# Nanobody substitutions against a HEAT repeat domain-containing protein

Target, from a Haloferacales HEAT repeat domain-containing protein: MSASPRSSFQKAVSKQTPAQAREDAINRLIESGATRELRTIVLASGLDARFRRQAIDGLGRANGTAALEMLAGDRSLHPVLRSRAKELQ

Starting nanobody (VHH): QVQLVESGGGLVQPGGSLRLSCAASGSIFSFWGRGWYRQAPGKQRELVAHINYDGITNYADSVKGRFTISRDNAKNTVYLQMNSLKPEDTAVYYCNEVLPVQSGGRIRVVPLNDSWGQGTQVTVSS

Structure prediction before any mutation:
Amino acid sequence: MSASPRSSFQKAVSKQTPAQAREDAINRLIESGATRELRTIVLASGLDARFRRQAIDGLGRANGTAALEMLAGDRSLHPVLRSRAKELQ
Amino acid sequence: QVQLVESGGGLVQPGGSLRLSCAASGSIFSFWGRGWYRQAPGKQRELVAHINYDGITNYADSVKGRFTISRDNAKNTVYLQMNSLKPEDTAVYYCNEVLPVQSGGRIRVVPLNDSWGQGTQVTVSS
């Protein structure tokens, strides 16, 4: 049984969920094309960088053009993530 | 999903006070924060206040200085103390778990649950 995008998102951002399960949840979001949830993970400044990087790479795979454009233009976003968003456009 | 139940609403006169409660059932949730929203008839739901896991609070300009959000971890409950109530505060008040996000140099929150509770009605009327 596949987890819903909302369920996977909640798991990905939960501090009580082990790191591997959070990575797997982000992968499910990518596979389902959940670009809104992926963009939110990138913007969640309290999450570990590994999850934010995984989410932005996932936007490239999930055809998240609008999200990538917004992230590429956000000067408050960490420069590495912002550059990555520009690359993935 | 976490079940959140709002209570404490009522009918009060302008200048009055109410204390809303947002009780969570269950022991596991995201641990990011909780926020209060309100929706007046014909208006969009708006964020009123939130408290992050680390205890930092934020308020909408329209309620700043009048409302106070607080948390009781032992009871897994978040409160909204509403003082100096005005007719403009009349609305159904809802709570949700919230995730802090940063965009455009501003920190804001997004609701984590796509389902909202029944809310609690606050009516401020003479």

The target site includes Arg6, Phe9, Gln10, Val13, Thr40 and Leu43 in helices, and Lys15, Gln16, Ala44, Gly46, Leu47, Asp74 and Ser76 in loops. The binder reaches it through its CDR1 and CDR3 loops. Numbering is sequential along each chain, not by an antibody scheme.

All structures and binding effects here are computed, not measured. Each candidate is built on the current lead, the best design so far.

## 1. Leucine 112 to isoleucine

In CDR3, the binder's Leu112 rests against target Phe9, and its backbone hydrogen-bonds to Arg6 and Gln10. With this substitution, predicted binding goes up, and the candidate becomes the current lead.

Ile112 lies against Gln10 and Val13 instead. Binder Val110 gains contact with target Thr40, while binder Phe31 leaves Gln16. The β-branched side chain may seat the loop more favorably.

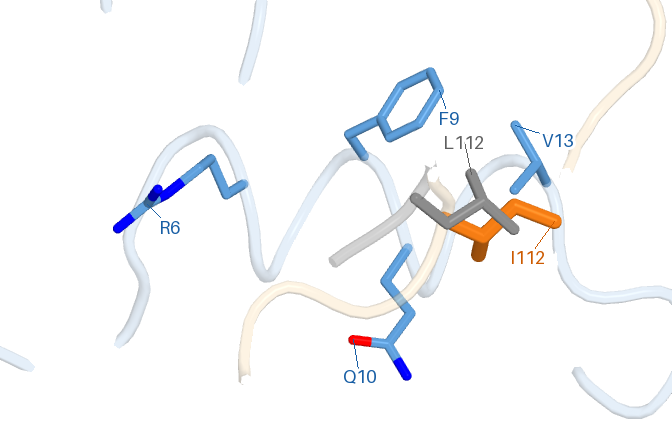
Leucine 112 (gray) to isoleucine (orange), with target Arg6, Phe9, Gln10 and Val13 in blue. Only one of the repeated predictions is pictured each time, with dashes for its possible hydrogen bonds; the text goes by what most predictions agree on, which may be fewer bonds.

## 2. Valine 110 to isoleucine

The binder's Val110, in CDR3, touches target Thr40. This entry is a large predicted regression from the current lead.

Ile110 contacts Phe9 instead, which suggests that the extra carbon does not fit beside Thr40.

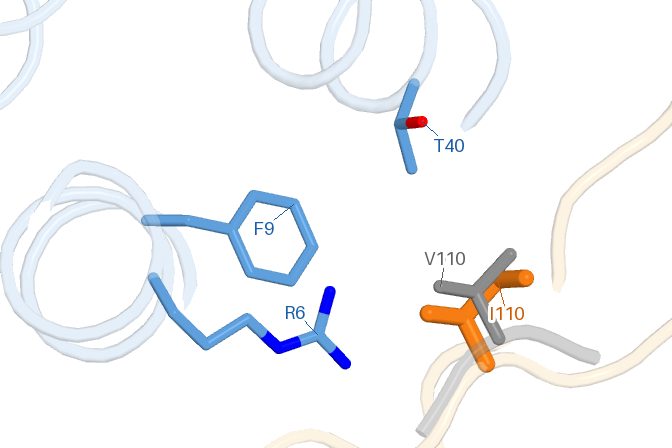
Valine 110 to isoleucine, with target Arg6, Phe9 and Thr40.

## 3. Phenylalanine 29 to tyrosine, valine 101 to methionine

Binder Phe29 (CDR1) leans on target Gln16, and Val101 (CDR3) on Leu43 and Ala44. The prediction for the pair: a much worse binder.

Tyr29 keeps its contact and adds a backbone hydrogen bond to Gln16, while Met101 loses Ala44. Long, flexible methionine may fit this patch poorly, though neither substitution is tested alone.

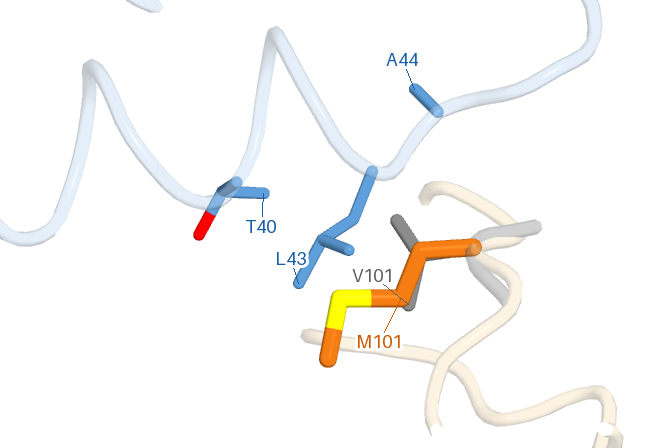
Valine 101 to methionine, with target Thr40, Leu43 and Ala44.

## 4. Phenylalanine 31 to tyrosine, glycine 105 to serine

Binder Phe31 (CDR1) contacts target Lys15, and the Gly105 backbone (CDR3) hydrogen-bonds to Ser76. Modelled engagement is sharply reduced relative to the current lead.

Tyr31 shifts to Gln16 and hydrogen-bonds there, but Ser105 has no stable partner. Binder Ser103 also loses Leu43, and Gly104 its bond to Asp74. This turn may need glycine's backbone freedom, although Tyr31 could share the blame.

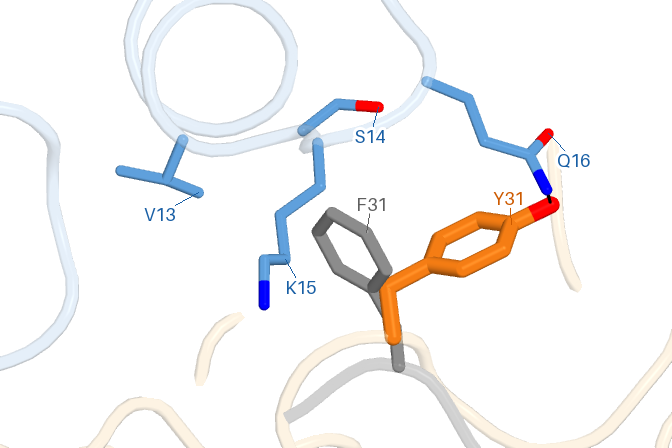
Phenylalanine 31 to tyrosine, with target Val13, Ser14, Lys15 and Gln16.

## 5. Tryptophan 32 to tyrosine

The binder's Trp32, in CDR1, hydrogen-bonds to the target's Val13 backbone and lies against Lys15, Gly46 and Leu47. Predicted engagement by the tyrosine variant wanes.

Tyr32 keeps the hydrogen bond and touches Val13, Lys15 and Leu47, but not Gly46. Binder Ile112 gains a backbone bond to Arg6, apparently too little to offset the smaller ring's reduced reach.

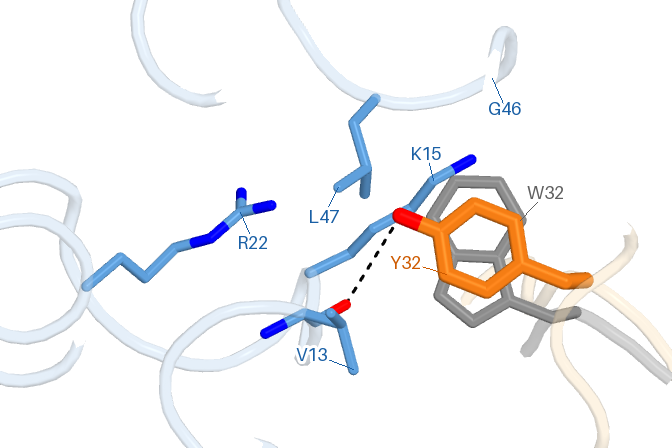
Tryptophan 32 to tyrosine, with target Val13, Lys15, Gly46 and Leu47.

## 6. Serine 103 to asparagine, arginine 108 to glutamate

In CDR3, Ser103 rests on target Leu43, which Arg108 only grazes. If both are replaced, predicted binding goes down steeply.

No reliable bound arrangement emerges, so contacts cannot explain the drop. A larger polar group beside Leu43 or the charge reversal might be responsible.

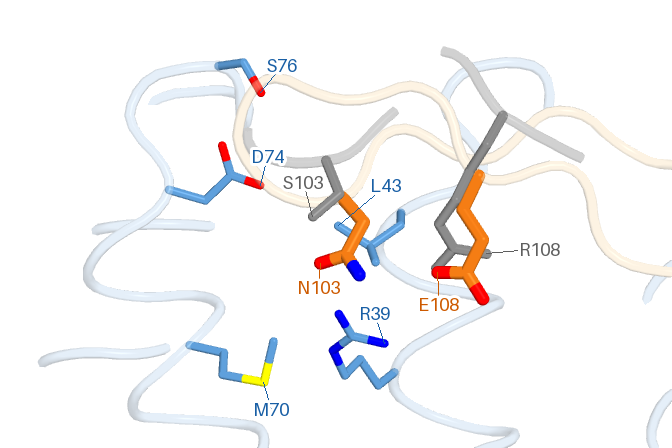
Serine 103 to asparagine and arginine 108 to glutamate, overlaid on the lead's pose, with target Arg39, Leu43 and Asp74.

## 7. Isoleucine 112 to glutamate

The binder's Ile112 sits against target Gln10 and Val13. The computed result is a large regression from the current lead.

The candidate cannot be placed confidently on the target. Burying a charge against nonpolar Val13 is a plausible cost.

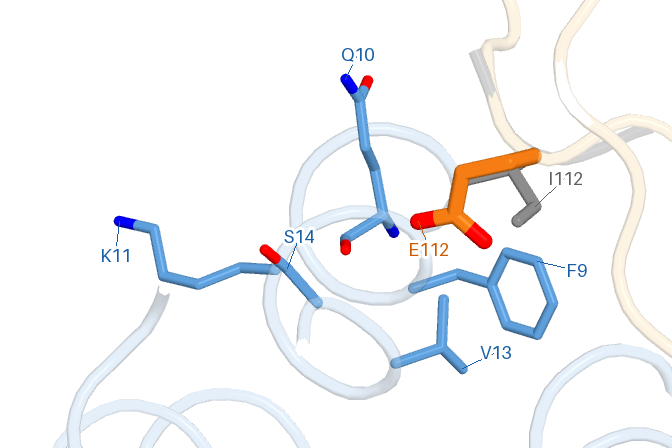
Isoleucine 112 to glutamate, overlaid on the lead's pose, with target Phe9, Gln10 and Val13.

## 8. Leucine 99 to glycine, serine 103 to alanine

In CDR3, Leu99 bridges target Phe9, Val13 and Ala44, while Ser103 touches Leu43. The two together: a far worse predicted binder.

The binding geometry becomes uncertain. Removing leucine's side chain probably leaves a hydrophobic gap, but the alanine's effect cannot be separated out.

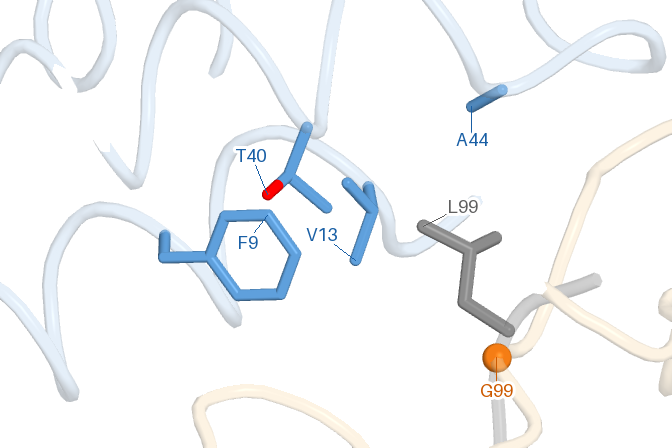
Leucine 99 to glycine, with target Phe9, Val13, Thr40 and Ala44.

## 9. Phenylalanine 31 to leucine, aspartate 114 to lysine

Binder Phe31 touches target Lys15. Asp114, in CDR3, lies against Arg6 in a salt bridge and makes a backbone hydrogen bond to Gln10. The expected effect on engagement is a large reduction.

No dependable complex is modelled. Lys114 would put a positive charge beside Arg6, a likely penalty, and losing the aromatic ring at 31 may add to it.

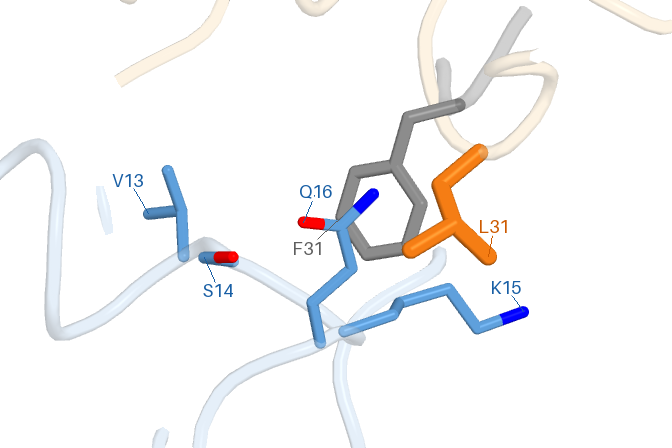
Phenylalanine 31 to leucine, overlaid on the lead's pose, with target Lys15 and Gln16.

## 10. Glycine 104 to serine, arginine 108 to glutamine

The binder's Gly104 backbone hydrogen-bonds to target Asp74 and Ser76, and Arg108 brushes Leu43. Predicted engagement persists essentially unchanged, and the current lead stays.

Ser104 keeps both bonds, and Gln108 makes no lasting contact. Main-chain bonding at 104 and a peripheral position at 108 probably explain the tolerance.

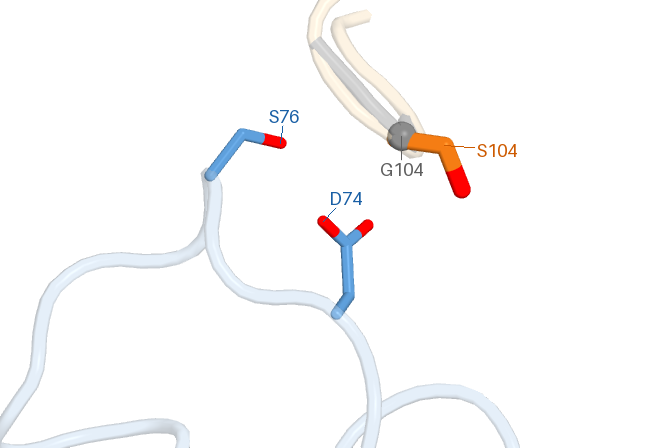
Glycine 104 to serine, with target Asp74 and Ser76.

## 11. Leucine 99 to methionine, glutamine 102 to phenylalanine

Binder Leu99 contacts target Phe9, Val13 and Ala44, and Gln102 shares a backbone-to-backbone hydrogen bond with Leu43. With these substitutions, computed binding falls sharply.

The placement is too uncertain to read contacts from. Methionine may fill leucine's space poorly, or the bulky ring may disturb the backbone pairing.

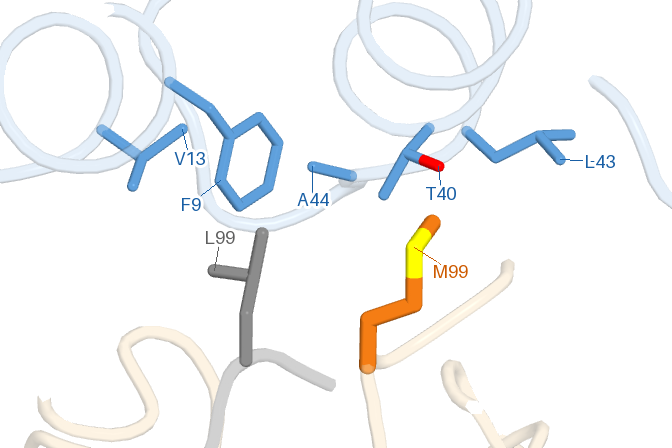
Leucine 99 to methionine, with target Phe9, Val13, Leu43 and Ala44.

## 12. Phenylalanine 29 to tyrosine, serine 103 to isoleucine

Binder Phe29 rests on target Gln16, and Ser103 on Leu43. This entry is a predicted improvement, and both substitutions join the current lead.

Tyr29 only skims Gln16, whereas Ile103 touches Leu43 and reaches Met70. The added hydrophobic contact is the likelier cause, though it is not isolated. Tyr29's acceptability here also points toward Met101 as the liability in candidate 3.

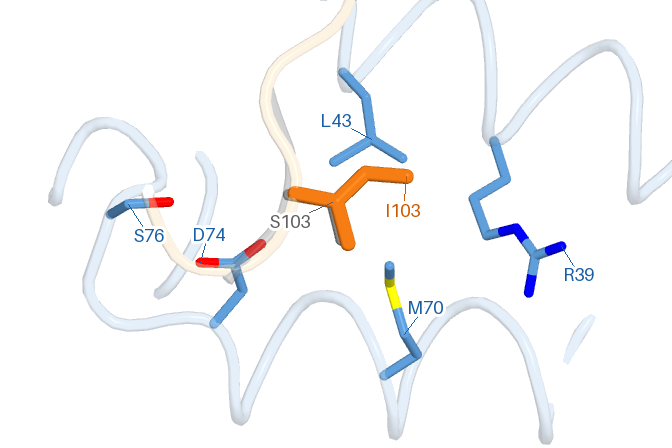
Serine 103 to isoleucine, with target Arg39, Leu43 and Met70.

## 13. Isoleucine 112 to asparagine

In the current lead, Ile112 contacts target Gln10 and Val13, and its backbone bonds to Arg6. Asparagine here: a much worse binder in the prediction.

No trustworthy pose results. Since neutral asparagine fares badly just as glutamate does, the position seems to need nonpolar surface, beyond simply lacking charge.

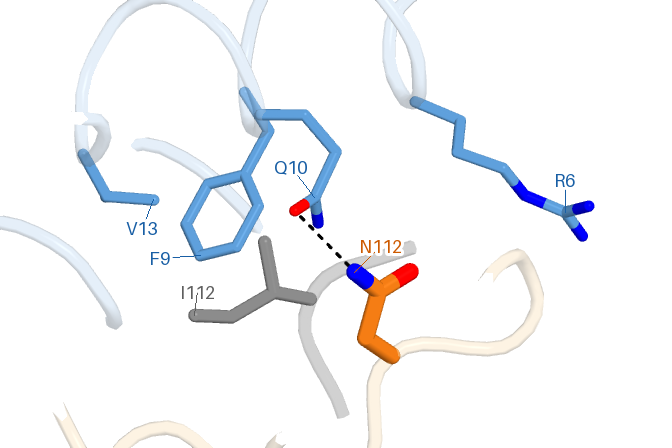
Isoleucine 112 to asparagine, with target Arg6, Phe9, Gln10 and Val13.

## 14. Valine 101 to isoleucine, glutamine 102 to asparagine

Binder Val101 covers target Leu43 and Ala44, and the Gln102 backbone pairs with that of Leu43. Modelled engagement is improved, making this candidate the current lead.

Both new residues preserve these contacts, while binder Ile103 loses Met70, so the contacts do not explain the gain. Isoleucine may fill the patch better while keeping the β-branch that methionine lacks, but Asn102 could also contribute.

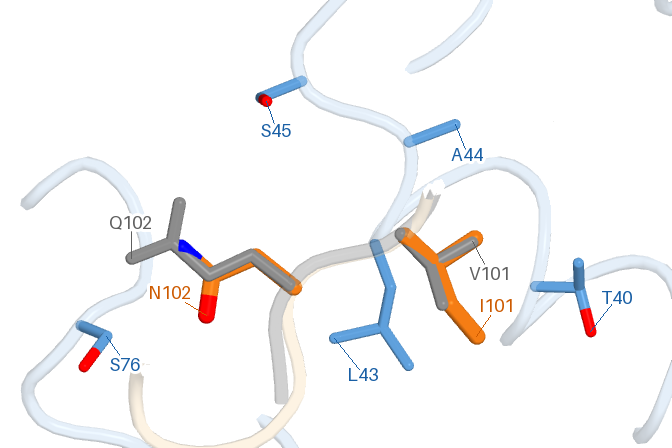
Valine 101 to isoleucine and glutamine 102 to asparagine, with target Thr40, Leu43 and Ala44.

## 15. Isoleucine 28 to lysine, serine 30 to aspartate

In CDR1, Ile28 grazes target Gln16 and Ser30 touches Lys15. Computed engagement holds about level, and neither substitution is carried forward.

Neither new residue contacts the target steadily, so Asp30 forms no lasting salt bridge with Lys15. Binder Gly104 recovers a backbone bond to Ser76 that the lead now lacks. This edge of CDR1 appears to contribute little.

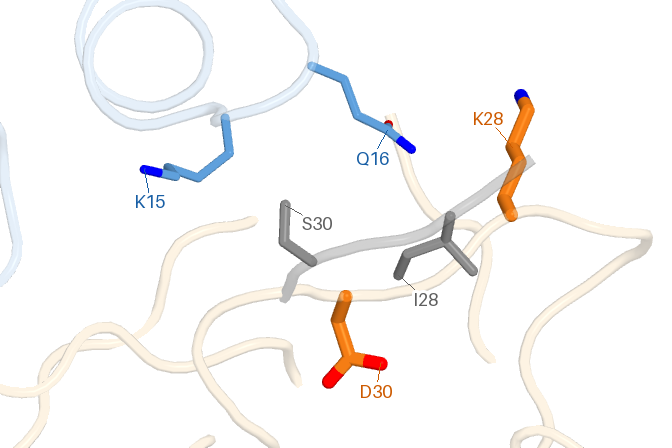
Isoleucine 28 to lysine and serine 30 to aspartate, with target Lys15 and Gln16.

## 16. Tryptophan 32 to phenylalanine

The binder's Trp32 still bonds to the target's Val13 backbone and covers Lys15, Gly46 and Leu47. If phenylalanine takes its place, predicted binding drops steeply.

Phe32 moves onto Gln10, Val13 and Ser14. Binder Val110 loses Thr40 and Pro111 loses its backbone bond to Arg6, although Asp114 gains a salt bridge to that arginine. Unlike tryptophan and tyrosine, phenylalanine has no side-chain hydrogen-bond donor, which may explain the larger loss.

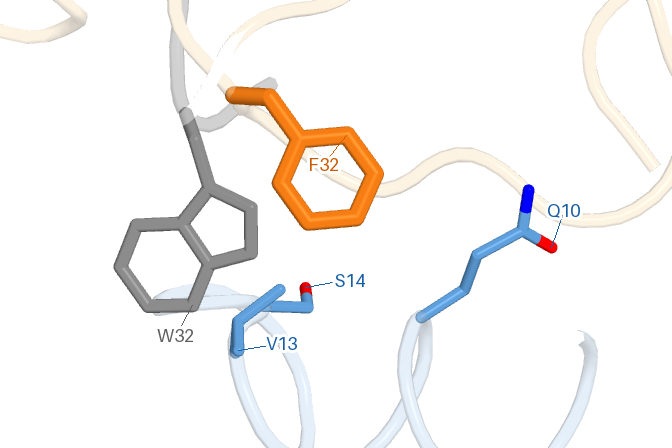
Tryptophan 32 to phenylalanine, with the lead overlaid on the new pose beside target Gln10, Val13 and Ser14.

## The final design and what the target favors

The best design overall is candidate 14: QVQLVESGGGLVQPGGSLRLSCAASGSIYSFWGRGWYRQAPGKQRELVAHINYDGITNYADSVKGRFTISRDNAKNTVYLQMNSLKPEDTAVYYCNEVLPINIGGRIRVVPINDSWGQGTQVTVSS

It carries Tyr29, Ile101, Asn102, Ile103 and Ile112. It is predicted to bind far better than the starting nanobody, with a confidently modelled interface.

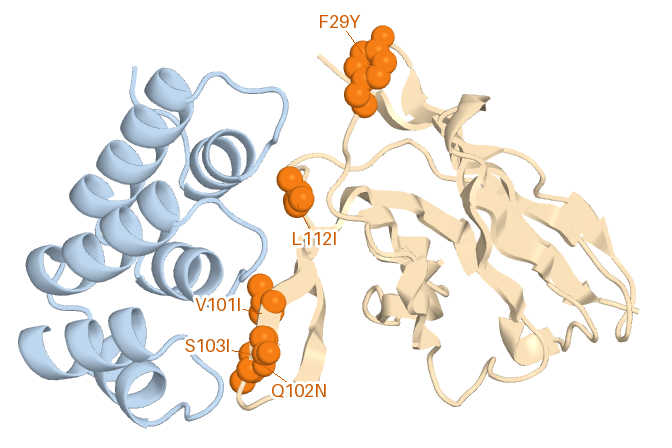
The final complex, with the target in pale blue, the binder in pale orange and the substituted side chains as orange spheres.

The predictions favor branched aliphatic CDR3 side chains over the target's Phe9, Val13, Thr40, Leu43 and Ala44: leucine at 99, valine at 110, and isoleucine at 101, 103 and 112. In CDR1, they favor tryptophan at 32, which combines a broad ring with a hydrogen-bond donor.

Around this core, they favor keeping the backbone bonds from binder positions 102, 104 and 105 to target Leu43, Asp74 and Ser76, along with binder Asn113 and Asp114 beside Gln10 and Arg6. Binder positions 28, 30, 104 and 108 tolerate some change.

The predictions disfavor polar residues at 112, extra bulk at 110 and smaller rings at 32. Paired substitutions warn, less conclusively, against methionine at 99 or 101, glycine at 99, phenylalanine at 102, asparagine at 103, replacing Phe31 or Gly105, and reversing the charge at 108 or 114.